A tryptophan in a beta strand is the landmark of this site, which also offers aliphatic side chains, tyrosines and a scattering of charges. The target is a DUF6504 domain-containing protein from Bacillota, possibly just one domain of it, and the binder is an antibody Fv. All structures and binding effects here are model predictions, and none is an experimental finding.

The target sequence is: MMFEEIKEPVTVVAVFSRSKVAPRLFTWRQRNYSISRVTASWSDYEGEARRLFFSVVTDGANLYELCFHTRSLQWNLLRIYHD

The starting Fv is: VH: EVQLVESGGGLIQPGGSLRLSCAASGLRFSHYDFSWVRQAPGKGLEWVSVIRINGETHYADSVKGRFTISRDNSKNTLYLQMNSLRAEDTAVYYCARVTSPFDSWGQGTLVTVSS VL: DIQMTQSPSSLSASVGDRVTITCQASQDIEDDLNWYQQKPGKAPKLLIYDADKLYTGVPSRFSGSGSGTDFTFTISSLQPEDIATYYCQQSLIVPYTFGQGTRLEIK

Folding the sequences together gives this model.
Amino acid sequence: MMFEEIKEPVTVVAVFSRSKVAPRLFTWRQRNYSISRVTASWSDYEGEARRLFFSVVTDGANLYELCFHTRSLQWNLLRIYHD
Amino acid sequence: EVQLVESGGGLIQPGGSLRLSCAASGLRFSHYDFSWVRQAPGKGLEWVSVIRINGETHYADSVKGRFTISRDNSKNTLYLQMNSLRAEDTAVYYCARVTSPFDSWGQGTLVTVSS
Amino acid sequence: DIQMTQSPSSLSASVGDRVTITCQASQDIEDDLNWYQQKPGKAPKLLIYDADKLYTGVPSRFSGSGSGTDFTFTISSLQPEDIATYYCQQSLIVPYTFGQGTRLEIK
């Protein structure tokens, strides 16, 4: 799978339930992307701060990798995987 | 439905090498992460390795440097290259899809490392 | 590395009994805790994810609870087909780790 590295801030609408975070929609370069499915989630640590990662599918053929930084409460779009 | 089928197990002497395969069907293989998990005879489950969509890999300390996980998205196949095999590597090896839990498992392939 | 400790290591119970298995993590794993069933000679099967969420197709007699370090798996009314070994597993961070397993038998 070919991918394009983006590493840009995005705005995300997410649902928070207990300690879980579920992204529903993100806005990137003034366009909204509705998330139809999260295919994987995982985390790692950057120092003591946890980062949450999500591989998501939208209406198109592409897969998007989002990252939530739990300390700063910021979201980034890291990668786009082109099918 | 989602099916994962392991193959490539067998009897091998210590120090030998073996490559396991996991053929996947019923899913968009390229959209998921995958893991190997092993179980020594009569023992519990031990995580071995994971490969993510982005190609990032992680290994248990017990296999690091000897085992290599890889994937071929065009063939819907996951691999585990096992080098410098030891008796303690004797186990049934399962492949599993990782969404966060391991939500689909193959039936396993037996690797026996014995002189 | 996060160690997962299950109790008990084995137990016997009668059909219809309420069965409880506990799992303790060596550090806070929030609710990133999964439960698997493995019948003799078979692959493991996911039952519960995120501590308390029932996986699709799993009977409602199975349930989970807990967060942080202490987790509980419950079978509300044991059935004959529930003979298996049960494993907890943390999915917070690599290396992913399993409990040692709990072997469940029918009296």

Numbering runs sequentially along each chain, not by an antibody scheme. Binder residues are marked VH or VL, and unmarked residues belong to the target. At the start, VH lies against the strands bearing Thr39, Trp42, Leu63 and Tyr81, while acidic VL residues face Arg18, Lys20 and Arg50. Each candidate makes one swap in the incumbent, the best design so far.

With aspartate in place of VH Ile53, predicted binding goes down sharply. The isoleucine, in CDR-H2, rests on Leu63 and Tyr81. The aspartate variant has no dependable pose, so its contacts cannot be read, but a charge pressed against those side chains would probably give up water and get little in return. The starting design remains the incumbent.

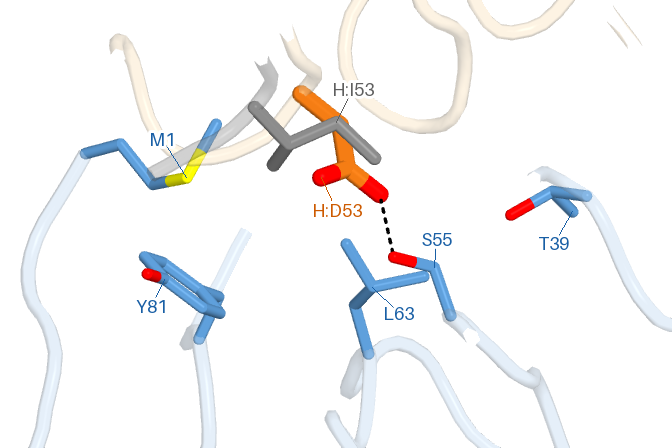
Aspartate in place of VH Ile53 near Leu63 and Tyr81, with the old side chain gray, the new one orange and target residues blue. Only one of the repeated predictions is pictured each time, with dashes for its possible hydrogen bonds; the description keeps to bonds found in a majority of the models.

Modeling suggests that with phenylalanine in place of VH His31, the binder gains affinity. In CDR-H1, the histidine touches Leu63 and hydrogen-bonds to Asp83, while its backbone bonds to Thr39. Phenylalanine gives up the Asp83 bond, keeps the backbone bond and settles against Met1, Thr39, Val57 and Leu63. Covering this largely nonpolar patch seems worth more than the lost polar contact. This candidate becomes the incumbent.

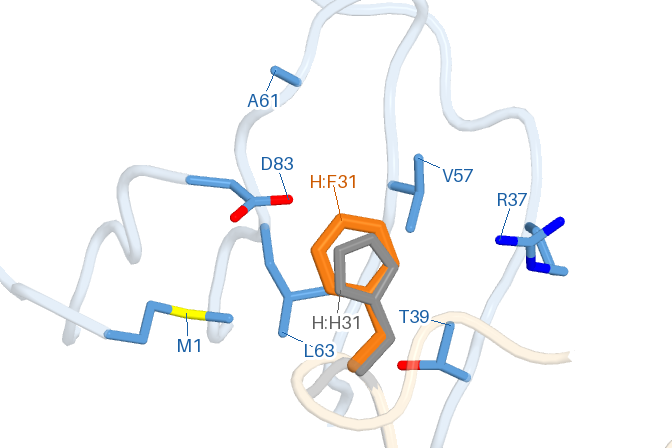
Phenylalanine in place of VH His31, with Met1, Thr39, Val57, Leu63 and Asp83.

Serine in place of VH Thr99 puts the candidate below the incumbent in computed binding. Both residues make a backbone-to-backbone hydrogen bond from CDR-H3 to Ser41, but serine, lacking threonine's methyl group, no longer leans on Thr39. Elsewhere, VH Asn54 leaves Arg79 and VL Asp31 gains a backbone bond to Ser19. The missing branch is the likeliest cost, and threonine stays.

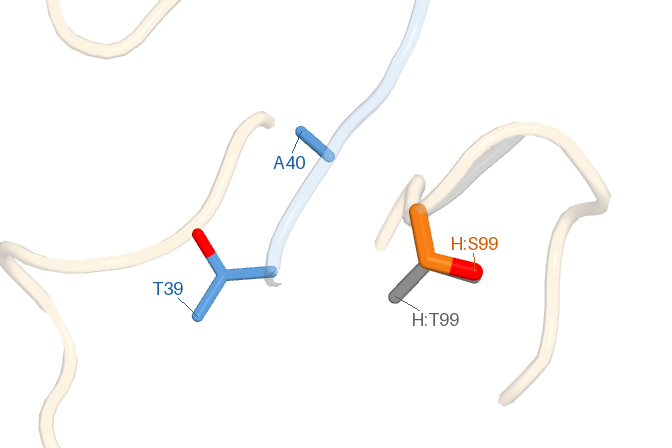
Serine in place of VH Thr99, beside Thr39 and Ala40.

Should tyrosine be put in place of VH Phe31, recognition of the target is expected to continue much as before. The ring still covers Thr39, Val57 and Leu63, and the backbone bond to Thr39 holds. Tyrosine adds a hydrogen bond to the Ala61 backbone but loses touch with Met1, which may amount to an even trade. With no clear gain, the incumbent keeps phenylalanine.

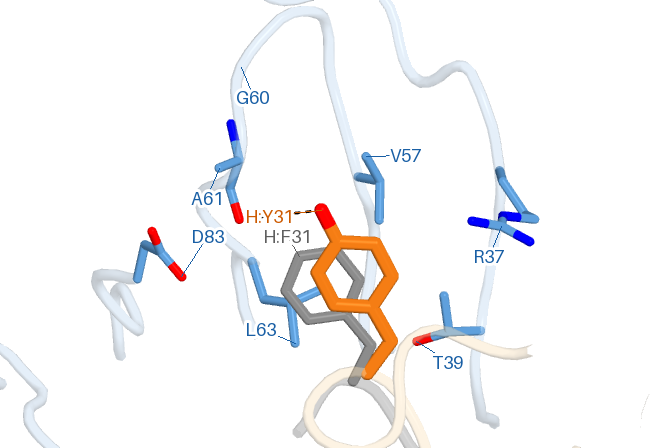
Tyrosine in place of VH Phe31, with Thr39, Val57, Ala61 and Leu63.

Asparagine in place of VH Thr99 is predicted to leave the binder far less able to bind. Threonine sits against Thr39 and pairs its backbone with Ser41, whereas the variant cannot be placed reliably. Asparagine branches farther from the backbone and ends in a polar amide, perhaps a poor fit where the two main chains come so close. The swap is dropped.

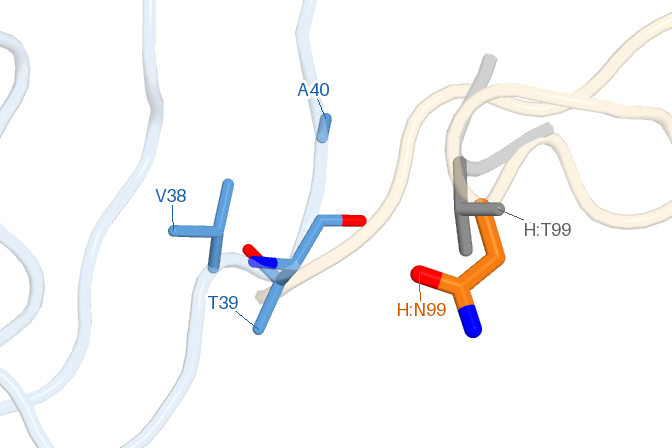
Asparagine in place of VH Thr99, laid onto the earlier design's pose near Val38, Thr39 and Ala40.

For glycine in place of VL Asp50, the direction of modeled binding is steeply downward. This CDR-L2 aspartate lies against Lys20 and forms a salt bridge with it. Glycine keeps no lasting contact, and new packing of VH Asn54 on Tyr81 does not make up the loss. The charge pair appears important, although glycine might also loosen the loop. Aspartate is retained.

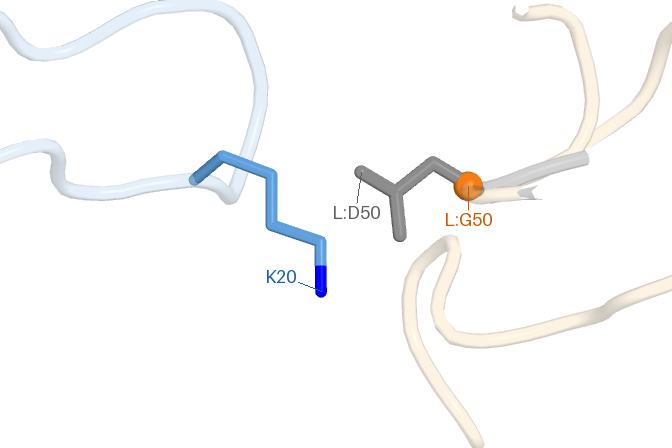
Glycine in place of VL Asp50, opposite Lys20.

What happens with glycine in place of VH Arg52 is that predicted binding falls a long way. The CDR-H2 arginine lies against Trp42, and without it no trustworthy pose emerges. Arginine's long chain and flat, charged tip suit an indole ring, so removing them plausibly takes away an anchor. The incumbent stands.

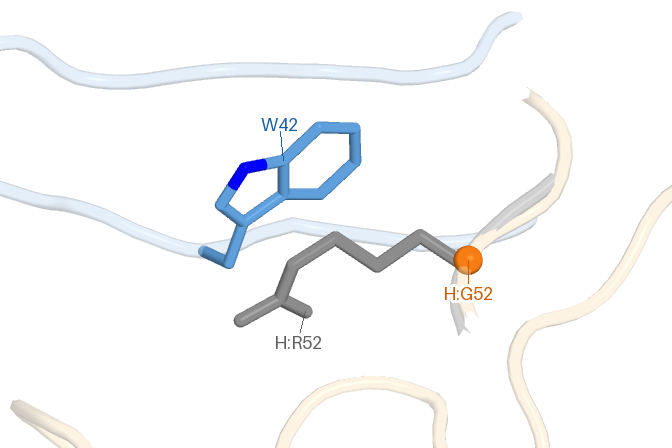
Glycine in place of VH Arg52, laid onto the earlier design's pose beside Trp42.

The model suggests that glutamate in place of VH Asn54 costs the binder much of its affinity. This CDR-H2 asparagine hydrogen-bonds to Glu65, touches Arg79 and makes a backbone bond to Tyr81. Glutamate rests on Tyr81 but loses those interactions and brings its negative charge close to Glu65. Repulsion probably contributes, and the swap is not kept.

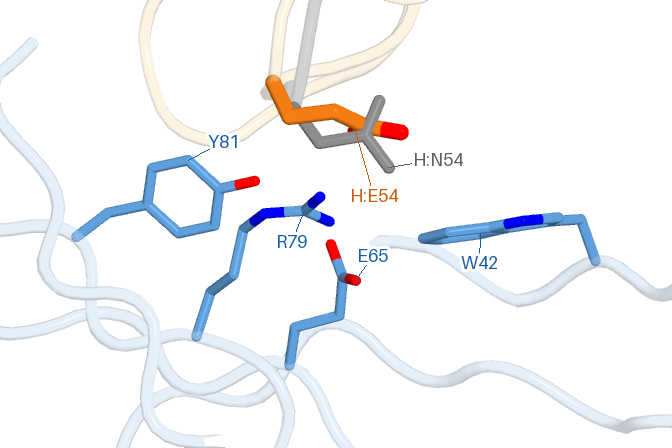
Glutamate in place of VH Asn54, among Glu65, Arg79 and Tyr81.

Isoleucine in place of VH Thr99 comes out about level with the incumbent in computed binding. It preserves both the Thr39 packing and the backbone bond to Ser41, though VH Asn54 drifts off Arg79. Isoleucine and threonine both branch at the beta carbon, unlike serine and asparagine, so shape seems to matter more here than the hydroxyl. Threonine stays.

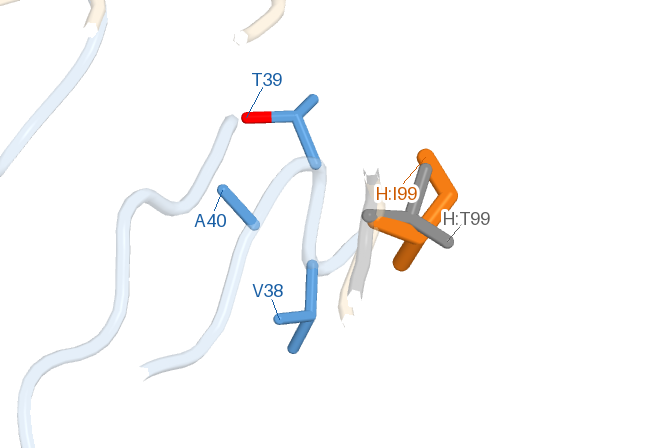
Isoleucine in place of VH Thr99, beside Val38, Thr39 and Ala40.

Should aspartate go in place of VH Asn54, recognition is expected to deteriorate severely. Aspartate forms a salt bridge with Arg79 and packs on Tyr81, and VH Phe31 now touches Asp83, but the hydrogen bonds to Glu65 and Tyr81 are gone. As with glutamate, an acid may be unwelcome in Glu65's neighborhood, even with a positive partner available. The candidate is set aside.

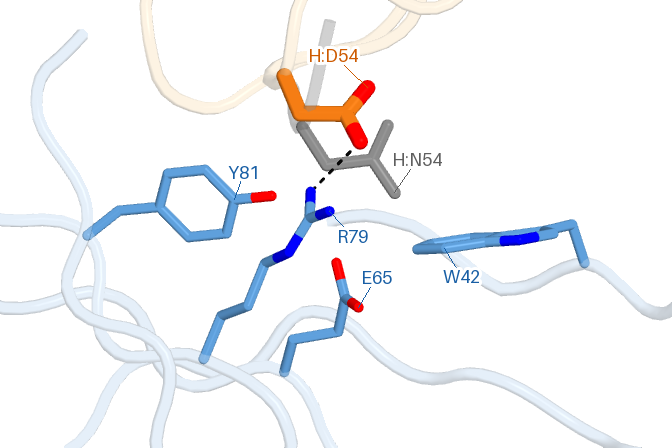
Aspartate in place of VH Asn54, among Glu65, Arg79 and Tyr81.

Arginine in place of VH Asp33 is predicted to make the Fv a much poorer binder. The CDR-H1 aspartate only grazes Ala40 and Trp42, while arginine presses on both and hydrogen-bonds to the Ser41 backbone. However, VH Asn54 loses Arg79 and VL Ile93 loses Tyr45. The local gains do not explain the result; bulk, or a positive charge near VH Arg52, may disturb the wider fit. The incumbent is unchanged.

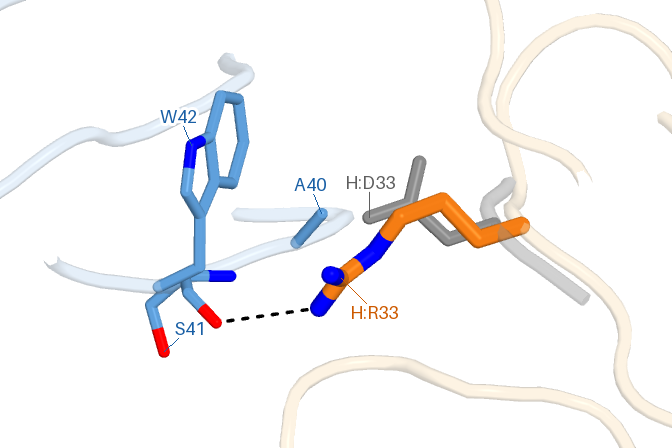
Arginine in place of VH Asp33, with Ala40, Ser41 and Trp42.

With glutamate shortened, giving aspartate in place of VL Glu30, modeled binding moves in no clear direction. Either acid at this CDR-L1 position touches Ser19 and forms a salt bridge with Arg50. The flexible arginine can presumably accommodate the difference in reach. Glutamate is kept.

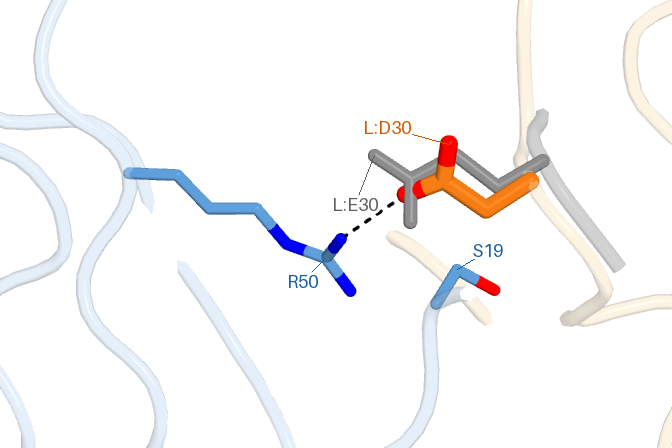
Aspartate in place of VL Glu30, near Ser19 and Arg50.

With threonine in place of VH Asn54, predicted binding drops steeply. Asparagine engages Glu65, Arg79 and Tyr81, but the variant yields no reliable pose to compare. Threonine is neutral, so charge cannot be the whole story at this position. Its beta branch may crowd the site or strain the turn of the loop. The swap is discarded.

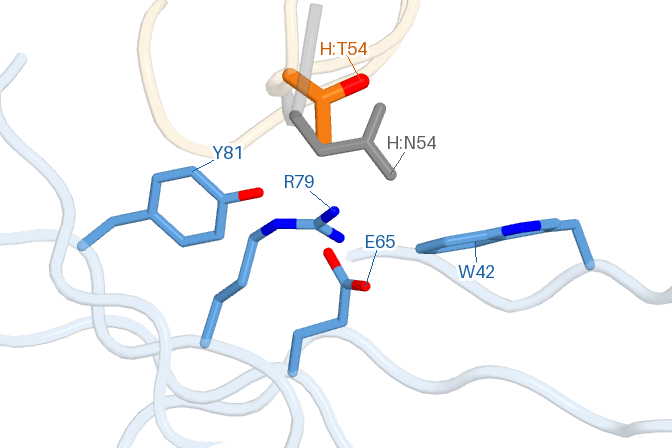
Threonine in place of VH Asn54, with Glu65, Arg79 and Tyr81.

Modeling indicates that serine in place of VH Asn54 raises affinity. Serine gives up Glu65 and Arg79, keeps the backbone bond to Tyr81 and nestles against that residue. Asparagine's bond to Glu65 is therefore dispensable. Taken with the two acids and threonine, this suggests a preference for a small, neutral side chain with no beta branch. The candidate becomes the incumbent, carrying VH Phe31 and VH Ser54.

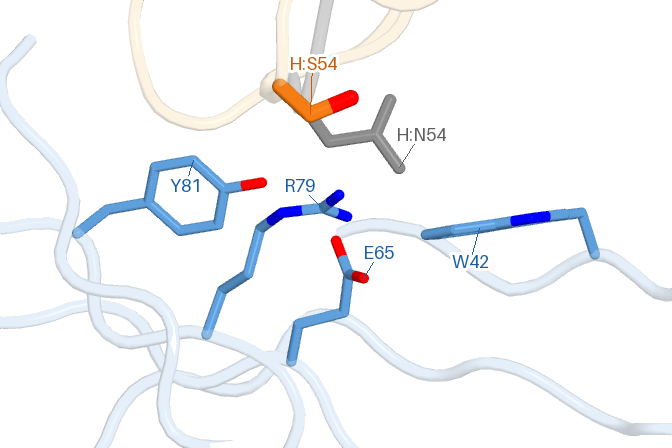
Serine in place of VH Asn54, with Glu65, Arg79 and Tyr81.

Leucine in place of VH Ile53 falls below the incumbent in computed binding. It contacts Leu63 and Tyr81 just as isoleucine does, but neighboring VH Ser54 loses its backbone bond to Tyr81. Moving the branch point may shift the loop, which would mean that this position needs a particular shape as well as nonpolar character. Isoleucine stays.

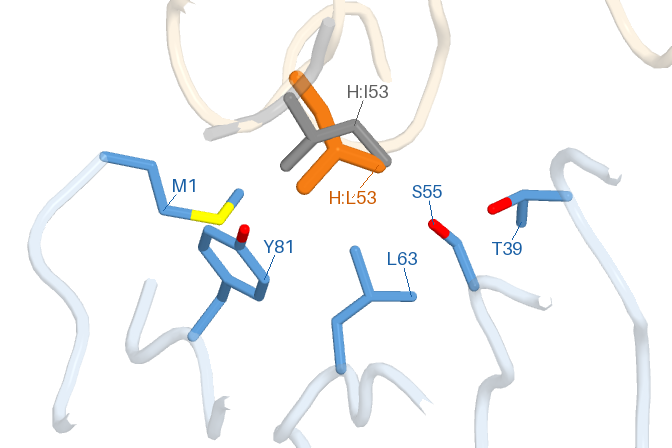
Leucine in place of VH Ile53, against Leu63 and Tyr81.

Should methionine be put in place of VL Tyr96, recognition is expected to weaken. The CDR-L3 tyrosine just brushes Trp42, and methionine makes no persistent contact. So light a touch hardly explains the loss, though the ring may also brace the loops where VH meets VL. Tyrosine is retained.

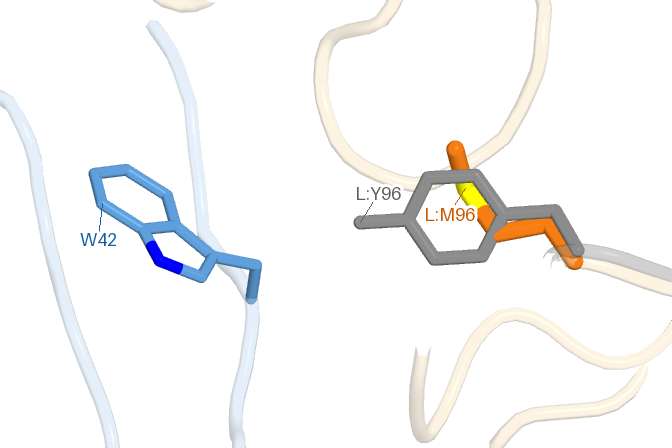
Methionine in place of VL Tyr96, near Trp42.

Asparagine in place of VH Asp33 is predicted to leave the binder better able to bind. Where aspartate skims Ala40 and Trp42, the similarly sized amide packs against Trp42. Nearby, VH Phe31 regains a contact with Thr39 that comes and goes between models, while VH Thr99 loses its own. Removing a charge beside nonpolar surface without adding arginine's bulk probably explains the gain. This candidate takes over as incumbent.

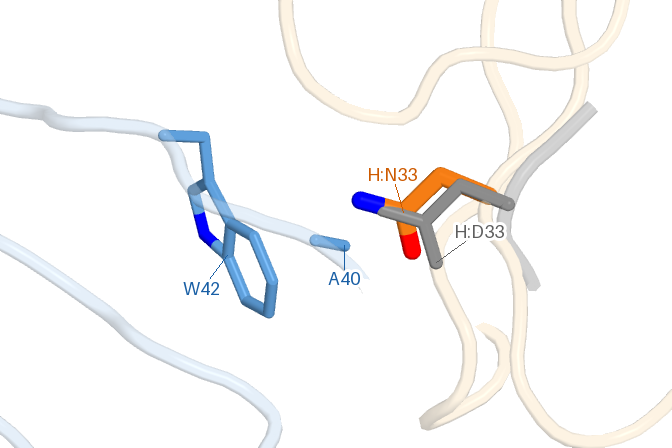
Asparagine in place of VH Asp33, beside Ala40 and Trp42.

For valine in place of VH Asn33, modeled binding shows essentially no change. Valine rests on Ala40 instead of Trp42, and VH Phe31 slips off Thr39. Two compact, neutral residues thus do equally well through different contacts, supporting the idea that size and lack of charge matter most here. Asparagine stays.

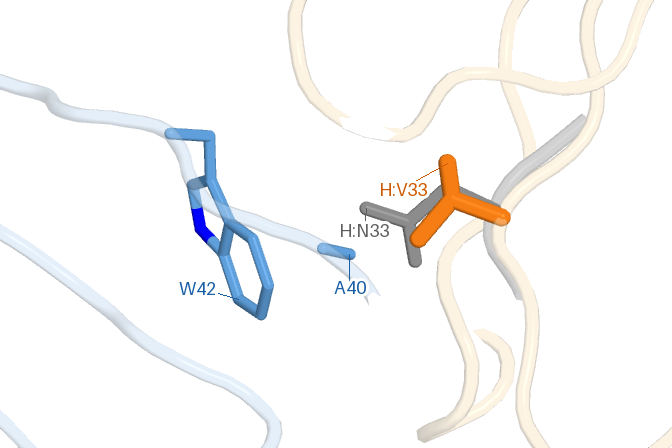
Valine in place of VH Asn33, beside Ala40 and Trp42.

The best design overall carries VH Phe31, VH Asn33 and VH Ser54, with VL unchanged. It is predicted to bind far better than the start, and its interface is modeled with confidence.

Its sequence is: VH: EVQLVESGGGLIQPGGSLRLSCAASGLRFSFYNFSWVRQAPGKGLEWVSVIRISGETHYADSVKGRFTISRDNSKNTLYLQMNSLRAEDTAVYYCARVTSPFDSWGQGTLVTVSS VL: DIQMTQSPSSLSASVGDRVTITCQASQDIEDDLNWYQQKPGKAPKLLIYDADKLYTGVPSRFSGSGSGTDFTFTISSLQPEDIATYYCQQSLIVPYTFGQGTRLEIK

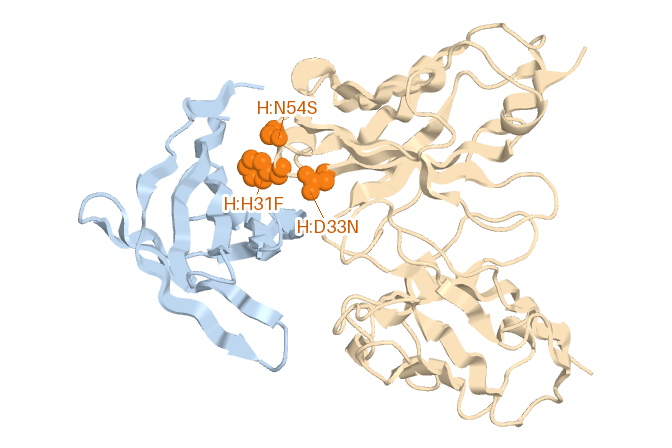
The whole final complex, with the target pale blue, the binder pale orange and side chains that differ from the start as orange spheres.

The predictions favor a binder that covers this target's nonpolar surfaces with closely fitting side chains. The patch of Thr39, Val57 and Leu63 suits phenylalanine or tyrosine at VH 31. Leu63 and Tyr81 prefer isoleucine at VH 53, followed by a small, neutral serine at VH 54. Around Trp42, the models favor keeping VH Arg52 and VL Tyr96 and putting a compact, uncharged residue at VH 33. At VH 99, whose backbone pairs with Ser41, beta-branched threonine or isoleucine does best.

Acids belong opposite the basic residues: aspartate at VL 50 for Lys20, and either acid at VL 30 for Arg50. VL Asp32 also bridges to both, and VH Arg28 to Asp83, though neither is tested by a swap. The predictions argue against aspartate or leucine at VH 53, acids or threonine at VH 54, charge at VH 33, serine or asparagine at VH 99, and reducing VH Arg52 or VL Asp50 to glycine. On this surface, an added salt bridge or hydrogen bond is no guarantee of better predicted binding.